# Mutating a minibinder against ribosomal silencing factor RsfS

The target is ribosomal silencing factor RsfS from unclassified Elusimicrobiota.

Target sequence: MENTTKKIAPITLAKEAARLFWGKKGKKIVVLNVHKLTTIADYIVIGTVESSVQMATVYDFIAAHFKQKGCFQIERQQTKVEQSPNWRIMDYGSVIVNIMTQPTREFYSLEKIWHKARKLTFR

Starting binder: MKELLEKIKEVYIEIEELGMKRRKLRPRVRKISYKFWRFIGGMSIEELKEFLEYLEKAKEELEKQ

Structure prediction before any mutation:
Amino acid sequence: MENTTKKIAPITLAKEAARLFWGKKGKKIVVLNVHKLTTIADYIVIGTVESSVQMATVYDFIAAHFKQKGCFQIERQQTKVEQSPNWRIMDYGSVIVNIMTQPTREFYSLEKIWHKARKLTFR
Amino acid sequence: MKELLEKIKEVYIEIEELGMKRRKLRPRVRKISYKFWRFIGGMSIEELKEFLEYLEKAKEELEKQ
Repeated sequence: MENTTKKIAPITLAKEAARLFWGKKGKKIVVLNVHKLTTIADYIVIGTVESSVQMATVYDFIAAHFKQKGCFQIERQQTKVEQSPNWRIMDYGSVIVNIMTQPTREFYSLEKIWHKARKLTFR
Repeated sequence: MKELLEKIKEVYIEIEELGMKRRKLRPRVRKISYKFWRFIGGMSIEELKEFLEYLEKAKEELEKQ
């Protein structure tokens, strides 16, 4: 029973996360292939939410989906550092999901660091 | 755009490039990258200044390896 449901390839995990994000009405969702650009992950998913309620909804929906498939975030316990009420991160190792409000996304502009990354379709 | 944040992003990317070019540095670069991702969004201006100093020192140490 231990993780016998299936293995999830990083690209599949990233695309599924993006679809779940979109299903909960997330906006401006991108999946970036960063495997040649950073040591932290192969894919980065970034999407925008409009409220803290939506942020919690998106976060919980994605986490529950992958938990059911035996995929868990690398983060340890509650010592996980929540970046701010306007930006949450889900770290699945090869995939990092960023849930941000629009003002925060514009202020940090982290995706511009990977302007050379290929954007994947996920729908 | 904050000039301090832009400098931090610049140094961070330079560190990632070192890790991409030199496989032996990747574990150390990965640790630094984790700090960036987990904390950058919660830093005050003073914490950002300290983080920039940290990144600049870390880059210097990596370049010596």

All structures and mutation effects here come from computation, and none has been measured experimentally.

## Helix 2 and the loop that follows

Candidate 1 makes R30L/G41W/G42N in the starting binder, which remains the parent until a candidate outscores it. R30 hydrogen-bonds to the backbone of target T39, the G41 backbone bonds to target Y108, and G42 has no stable partner. The candidate scores below the parent. W41 keeps its bond and reaches target E82, S84 and W87, while L30 makes only nonpolar contacts. Binder W37 loses target W87, so the added bulk may crowd it.

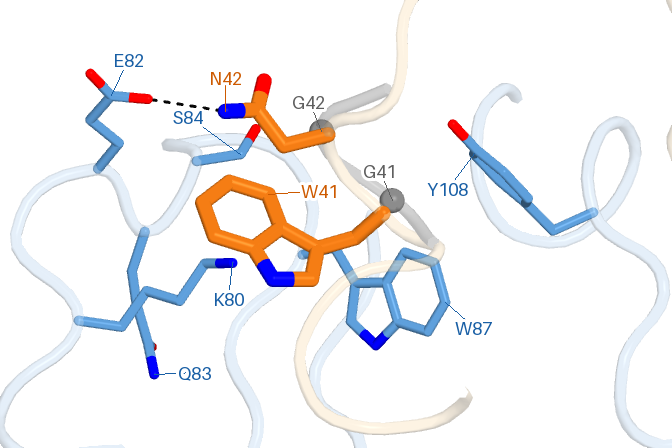
G41W and G42N near target E82, S84, W87 and Y108, with old side chains gray, new ones orange and target residues blue. Only one of the repeated predictions is pictured each time, with dashes for its possible hydrogen bonds; the text follows the consensus of the predictions, so the two can differ.

Candidate 2 is K9Y/I13F/R38K/F39V. K9 bonds to the backbone of target Y108 and, like I13, touches target I113. The R38 backbone bonds to target Q83, and F39 rests on target V81. Predicted binding is worse. The new rings both meet target I113, but K38 loses the bond and V39 has no lasting contact, suggesting a looser end to helix 2.

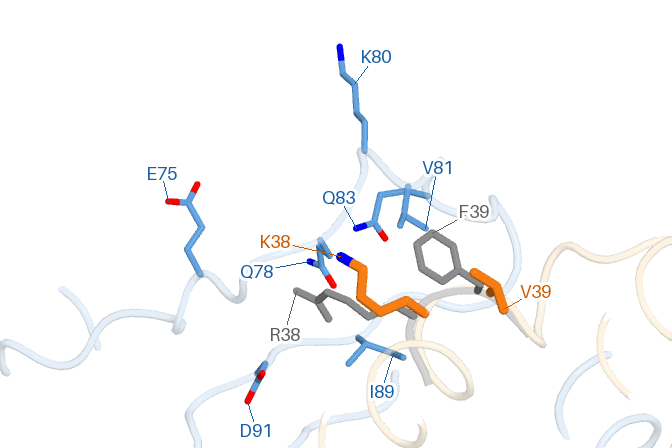
R38K and F39V near target K80, V81 and Q83.

## Around target T38 and T39

Candidate 3 carries M20L/R30V/G41S. M20 lies along target K36 to T39, while R30 and G41 bond to target T39 and Y108. It scores below the parent. L20 covers the same stretch as methionine, but V30 and S41 both give up their hydrogen bonds, which is the likelier cost.

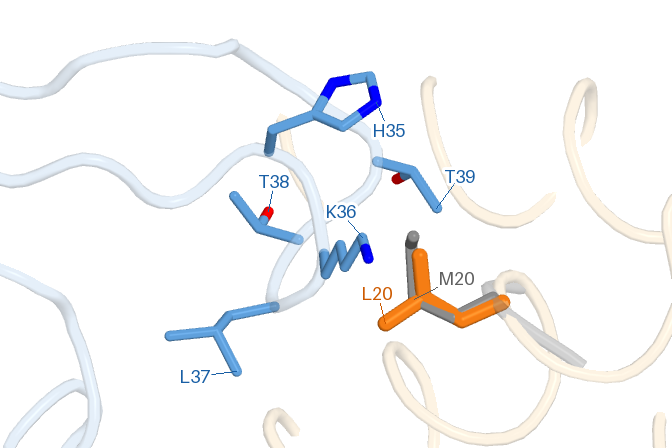
M20L beside target K36, L37, T38 and T39.

Candidate 4 is K9P/G19F/F39M/G42M. K9 contacts target Y108, L110 and I113, G19 grazes target T39, F39 meets target V81, and G42 has no regular contact. It scores far below the parent, and no reliable complex is modelled. Proline lacks the amide hydrogen a helix needs and may disrupt helix 1, though its effect is not isolated.

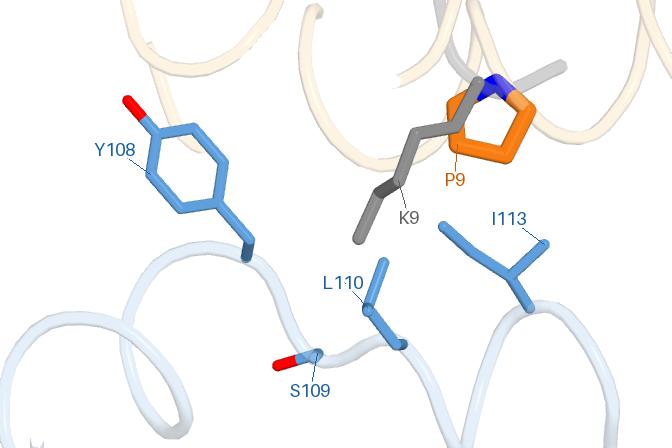
K9P with target Y108, S109, L110 and I113.

Candidate 5 combines E16Q/R38K/F39V/G42D. E16 hydrogen-bonds to target T38 and T39, including the T39 backbone. R38 and F39 meet target Q83 and V81, and G42 is unengaged. It is predicted to bind far worse. Q16 bonds only to target T38, while K38 and D42 find target Q77 and K80. A carboxylate accepts hydrogen bonds through both oxygens, so it probably suits this threonine loop better than an amide.

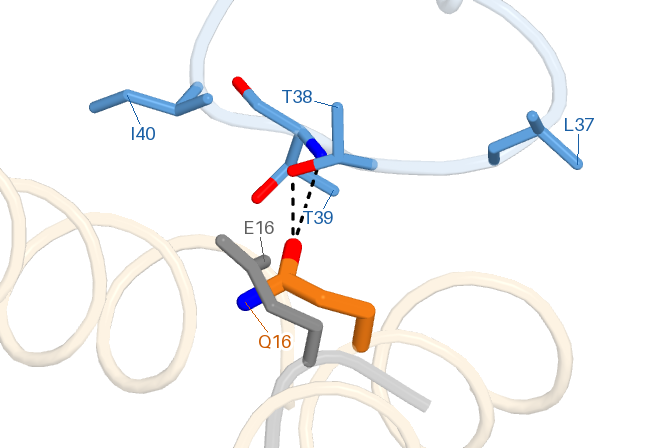
E16Q beside target T38 and T39.

Candidate 6 introduces Y12T/R38Y/G41T. Y12 leans on target W114, and the backbones of R38 and G41 bond to target Q83 and Y108. The result scores below the parent. Y38 lies against target I89 and bonds to target D91, but T12 loses contact and T41 loses its bond. Those losses may mask any benefit from the tyrosine.

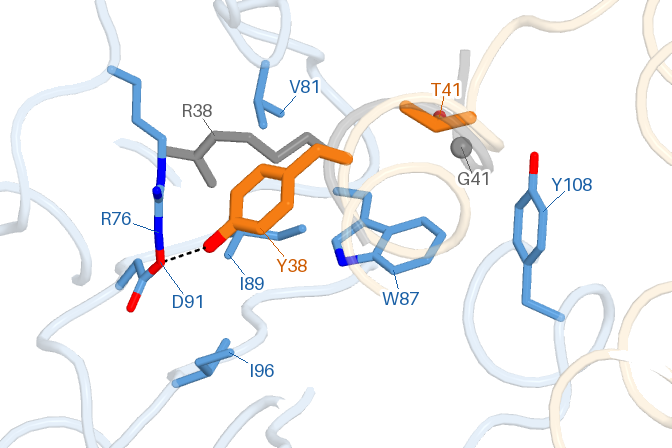
R38Y and G41T among target W87, I89, D91 and Y108.

Candidate 7, I13V/E16L/F36L, changes the residues facing target I113, T38/T39 and L110, respectively. Predicted binding is far worse. V13 keeps its contact, L36 only brushes target L110, and L16 leaves the threonines for target W114. Leucine's side chain cannot hydrogen-bond, which again suggests that E16 is a polar anchor.

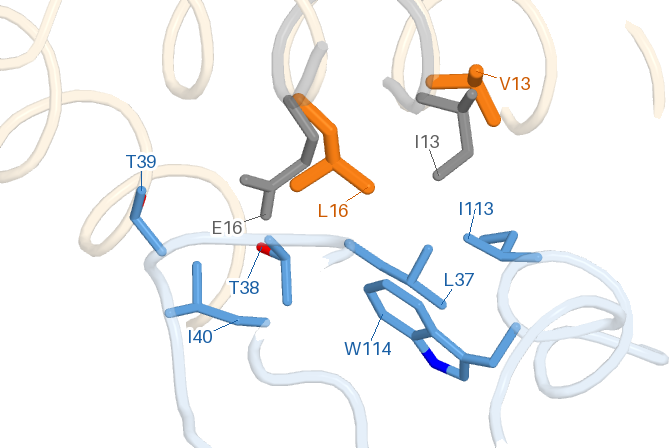
E16L and I13V with target T38, T39, I113 and W114.

Candidate 8 is R30S/S33Q/F36V. R30 bonds to target T39, S33 touches target I40, and F36 covers target L110. It falls far below the parent in score. Q33 bonds to target T38 and T39, but S30 makes only glancing contact, V36 has no partner, and binder M20 loses target L37 and T38. The new bonds apparently cannot make up for the lost packing.

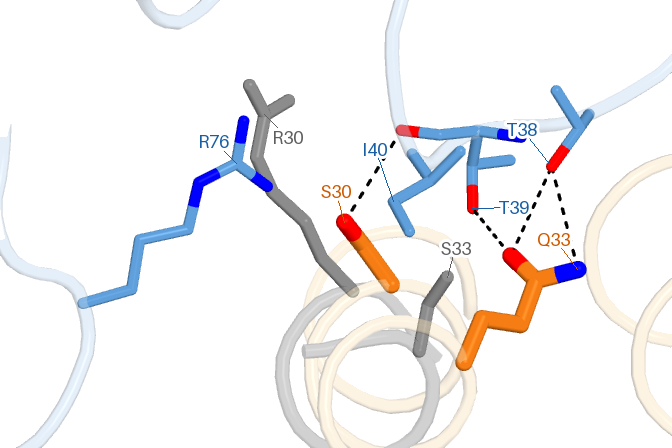
S33Q and R30S near target T38, T39, I40 and R76.

## The hydrophobic surface around target I40, W87 and L110

Candidate 9 makes S33T/Y34S/W37L/I40Y. S33 and Y34 touch target I40, W37 spans target I40, I44, W87, L110 and W114, and binder I40 meets target W87. It is predicted to bind far worse. T33 bonds to target T39, Y40 adds target Y108, and L37 retains much of the hydrophobic site, but S34 hardly reaches target I40. Shrinking positions 34 and 37 together may leave this surface poorly covered.

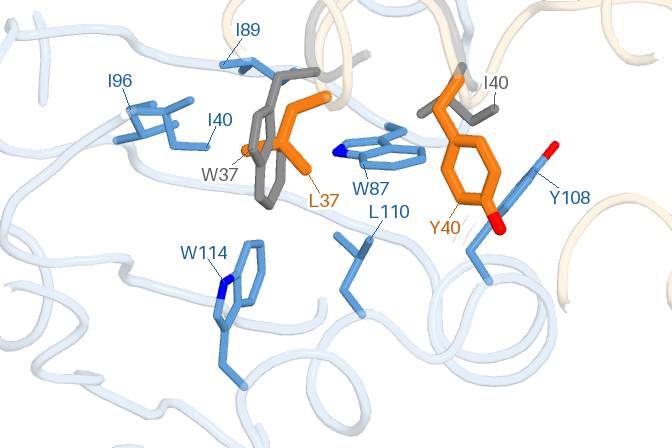
W37L and I40Y among target I40, W87, I96, Y108 and L110.

Candidate 10 carries K2F/Y12H/M20S/Y34R. The old residues touch target F107, W114, the K36 to T39 stretch and I40, respectively. It scores far below the parent and has no dependable bound pose. There are no contacts to explain this, although three largely hydrophobic side chains become more polar.

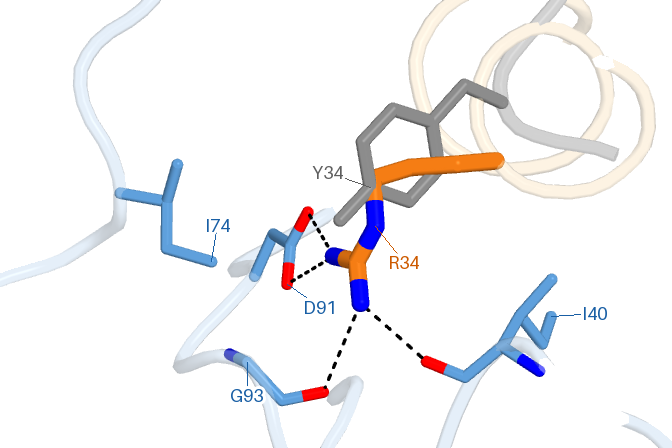
Y34R with target I40, I74 and D91.

Candidate 11 is I13F/G19L/Y34F/F39S. I13, Y34 and F39 rest against target I113, I40 and V81, and G19 skims target T39. Its score is far below the parent's. The binder cannot be placed with confidence, so the cause is unclear. Like candidate 4, it puts bulk at position 19, which might obstruct the threonine loop.

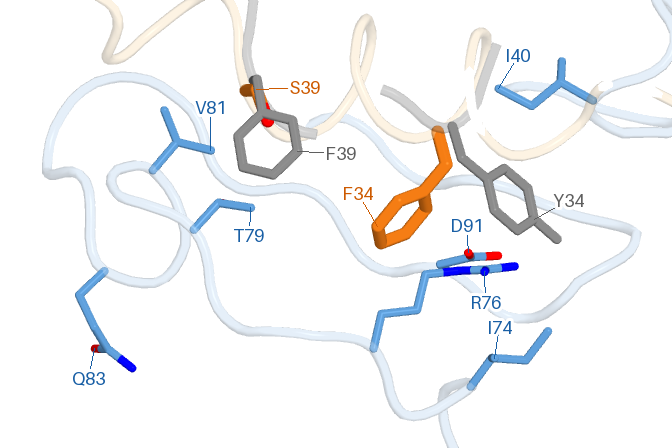
Y34F and F39S with target I40, R76 and V81.

Candidate 12 brings S33T/W37F/G41R. S33 touches target I40, W37 fills the site between target I40 and W114, and G41 bonds to target Y108. It is predicted to bind worse. F37 shifts toward target I89 and I96, and R41 forms a salt bridge with target E82 but loses the Y108 bond. Every replacement of G41 so far accompanies a drop, so this turn may prefer glycine, though other mutations are always present.

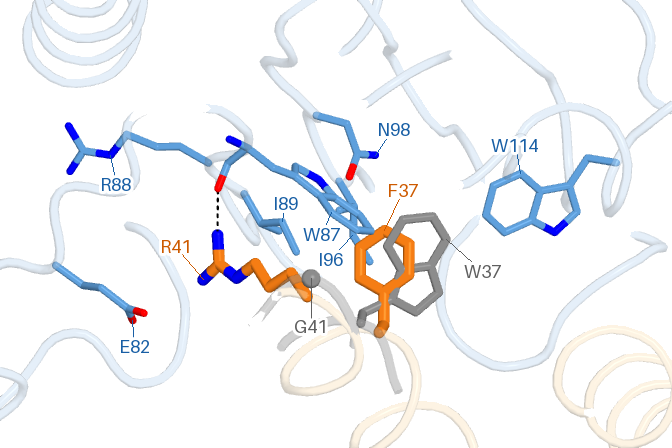
W37F and G41R with target E82, W87, I89 and I96.

## Target I89, D91 and the K80 loop

Candidate 13 is M1W/R38H/I40Y. M1 touches target F107, R38 bonds to target Q83, and binder I40 meets target W87. It scores below the parent. W1 keeps its partner, H38 bonds to target D91, and Y40 adds target Y108. Binder K2 and W37 lose target F107 and W87, so the larger rings may displace their neighbours.

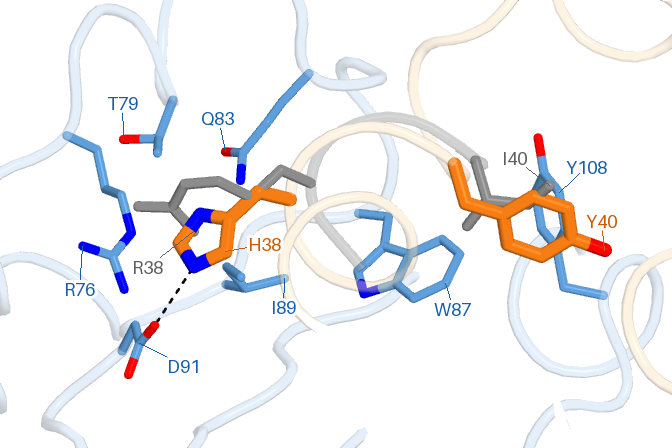
R38H and I40Y with target W87, I89, D91 and Y108.

Candidate 14, K2A/F36D/R38M, alters residues contacting target F107, L110 and Q83. Predicted binding is far worse, with no trustworthy docked structure. Placing a charged aspartate against the nonpolar target L110 is a plausible cause.

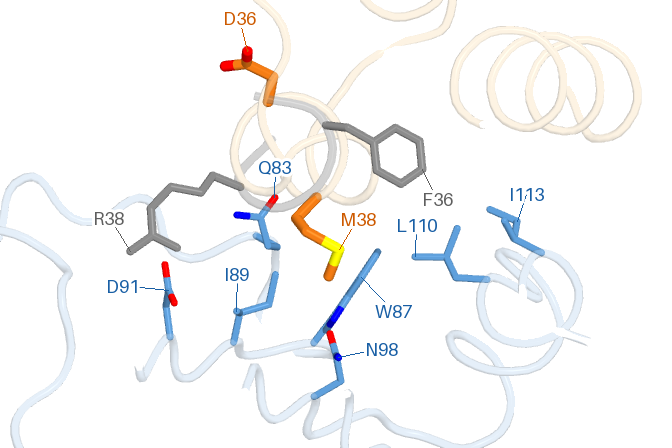
R38M and F36D, overlaid on the parent's pose, near target Q83, I89, L110 and I113.

Candidate 15 makes R30K/R38Y/F39N. R30 bonds to target T39, R38 bonds to target Q83, and F39 rests on target V81. It scores above the parent and replaces it, so all three mutations carry forward. K30 stays on target T39. Y38 nestles against target R76, T79 and I89, bonds to target D91, and pairs its backbone with those of target K80 and V81. N39 bonds to the backbone of target K80, whose side chain forms a salt bridge with binder E47.

Candidates 6 and 13 also reach target D91, so that bond alone does not ensure a gain. The added hold on the K80 loop, with Y12 and G41 retained, probably makes the difference.

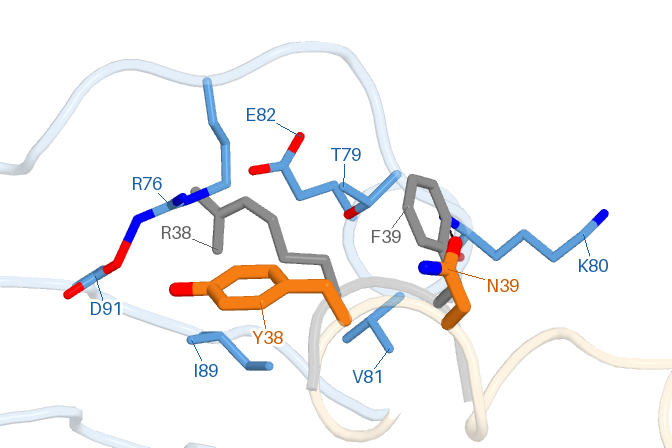
R38Y and F39N with target R76, T79, K80, V81, I89 and D91.

Candidate 16 adds I13V/Y34F/W37L/L48F to the new parent. I13 touches target I113, Y34 touches target I40 and R76, W37 spans target I40, I44, W87, L110 and W114, and L48 has no stable contact. It is predicted to bind better, and all four mutations are kept. V13 holds its contact, F34 adds target I96, L37 moves onto target I89 and I96, and F48 grazes target Y108. Binder I40 gains target Y108, while binder M1, R26 and S33 lose contacts.

W37L also appears in candidate 9, there beside a serine at 34. With F34 and Y38 as neighbours, leucine may complete a snug hydrophobic layer over the target's strands, though no single mutation can be credited.

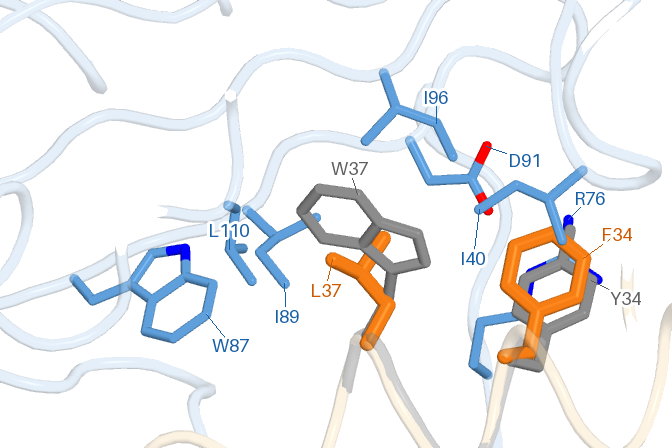
W37L and Y34F with target I40, R76, I89 and I96.

## The whole interface

Candidate 16 is the best design and scores far above the start. It carries I13V/R30K/Y34F/W37L/R38Y/F39N/L48F.

Final binder: MKELLEKIKEVYVEIEELGMKRRKLRPRVKKISFKFLYNIGGMSIEEFKEFLEYLEKAKEELEKQ

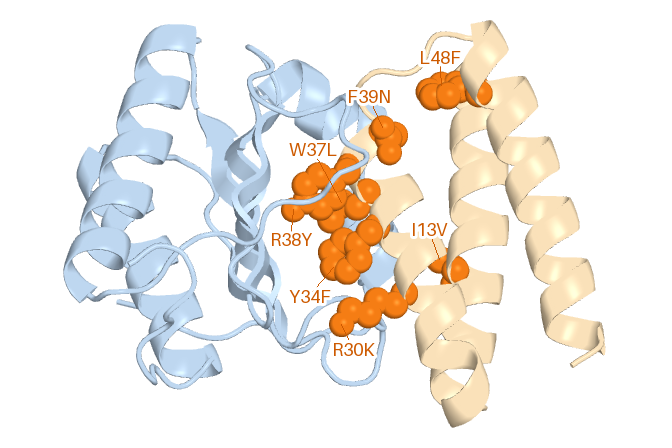
The final complex, with the target pale blue, the binder pale orange and side chains that differ from the start as orange spheres.

Because every candidate changes several positions, the preferences at each are inferred. On binder helix 1, the predictions favor glutamate at 16 for target T38 and T39, with a nonpolar side chain at 20 along the same loop. K2 and L5 cover target F107, while K9, Y12 and an aliphatic residue at 13 gather around target I113.

On helix 2, they favor phenylalanine at 34 with leucine at 37 over target I40, I89 and I96, and phenylalanine at 36 against target L110. Tyrosine at 38 offers both a ring for packing and a hydroxyl for target D91. A polar N39 and an acidic E47 on helix 3 engage the target's K80 loop, while binder I40 and G41 sit against target Y108.

The predictions disfavor combinations that remove the carboxylate at 16, put proline in helix 1, add bulk at 19, make 34 small or charged, shrink or charge 36, place tyrosine at 40, or replace G41. New polar contacts appear to help most when the existing anchors and hydrophobic cover stay in place.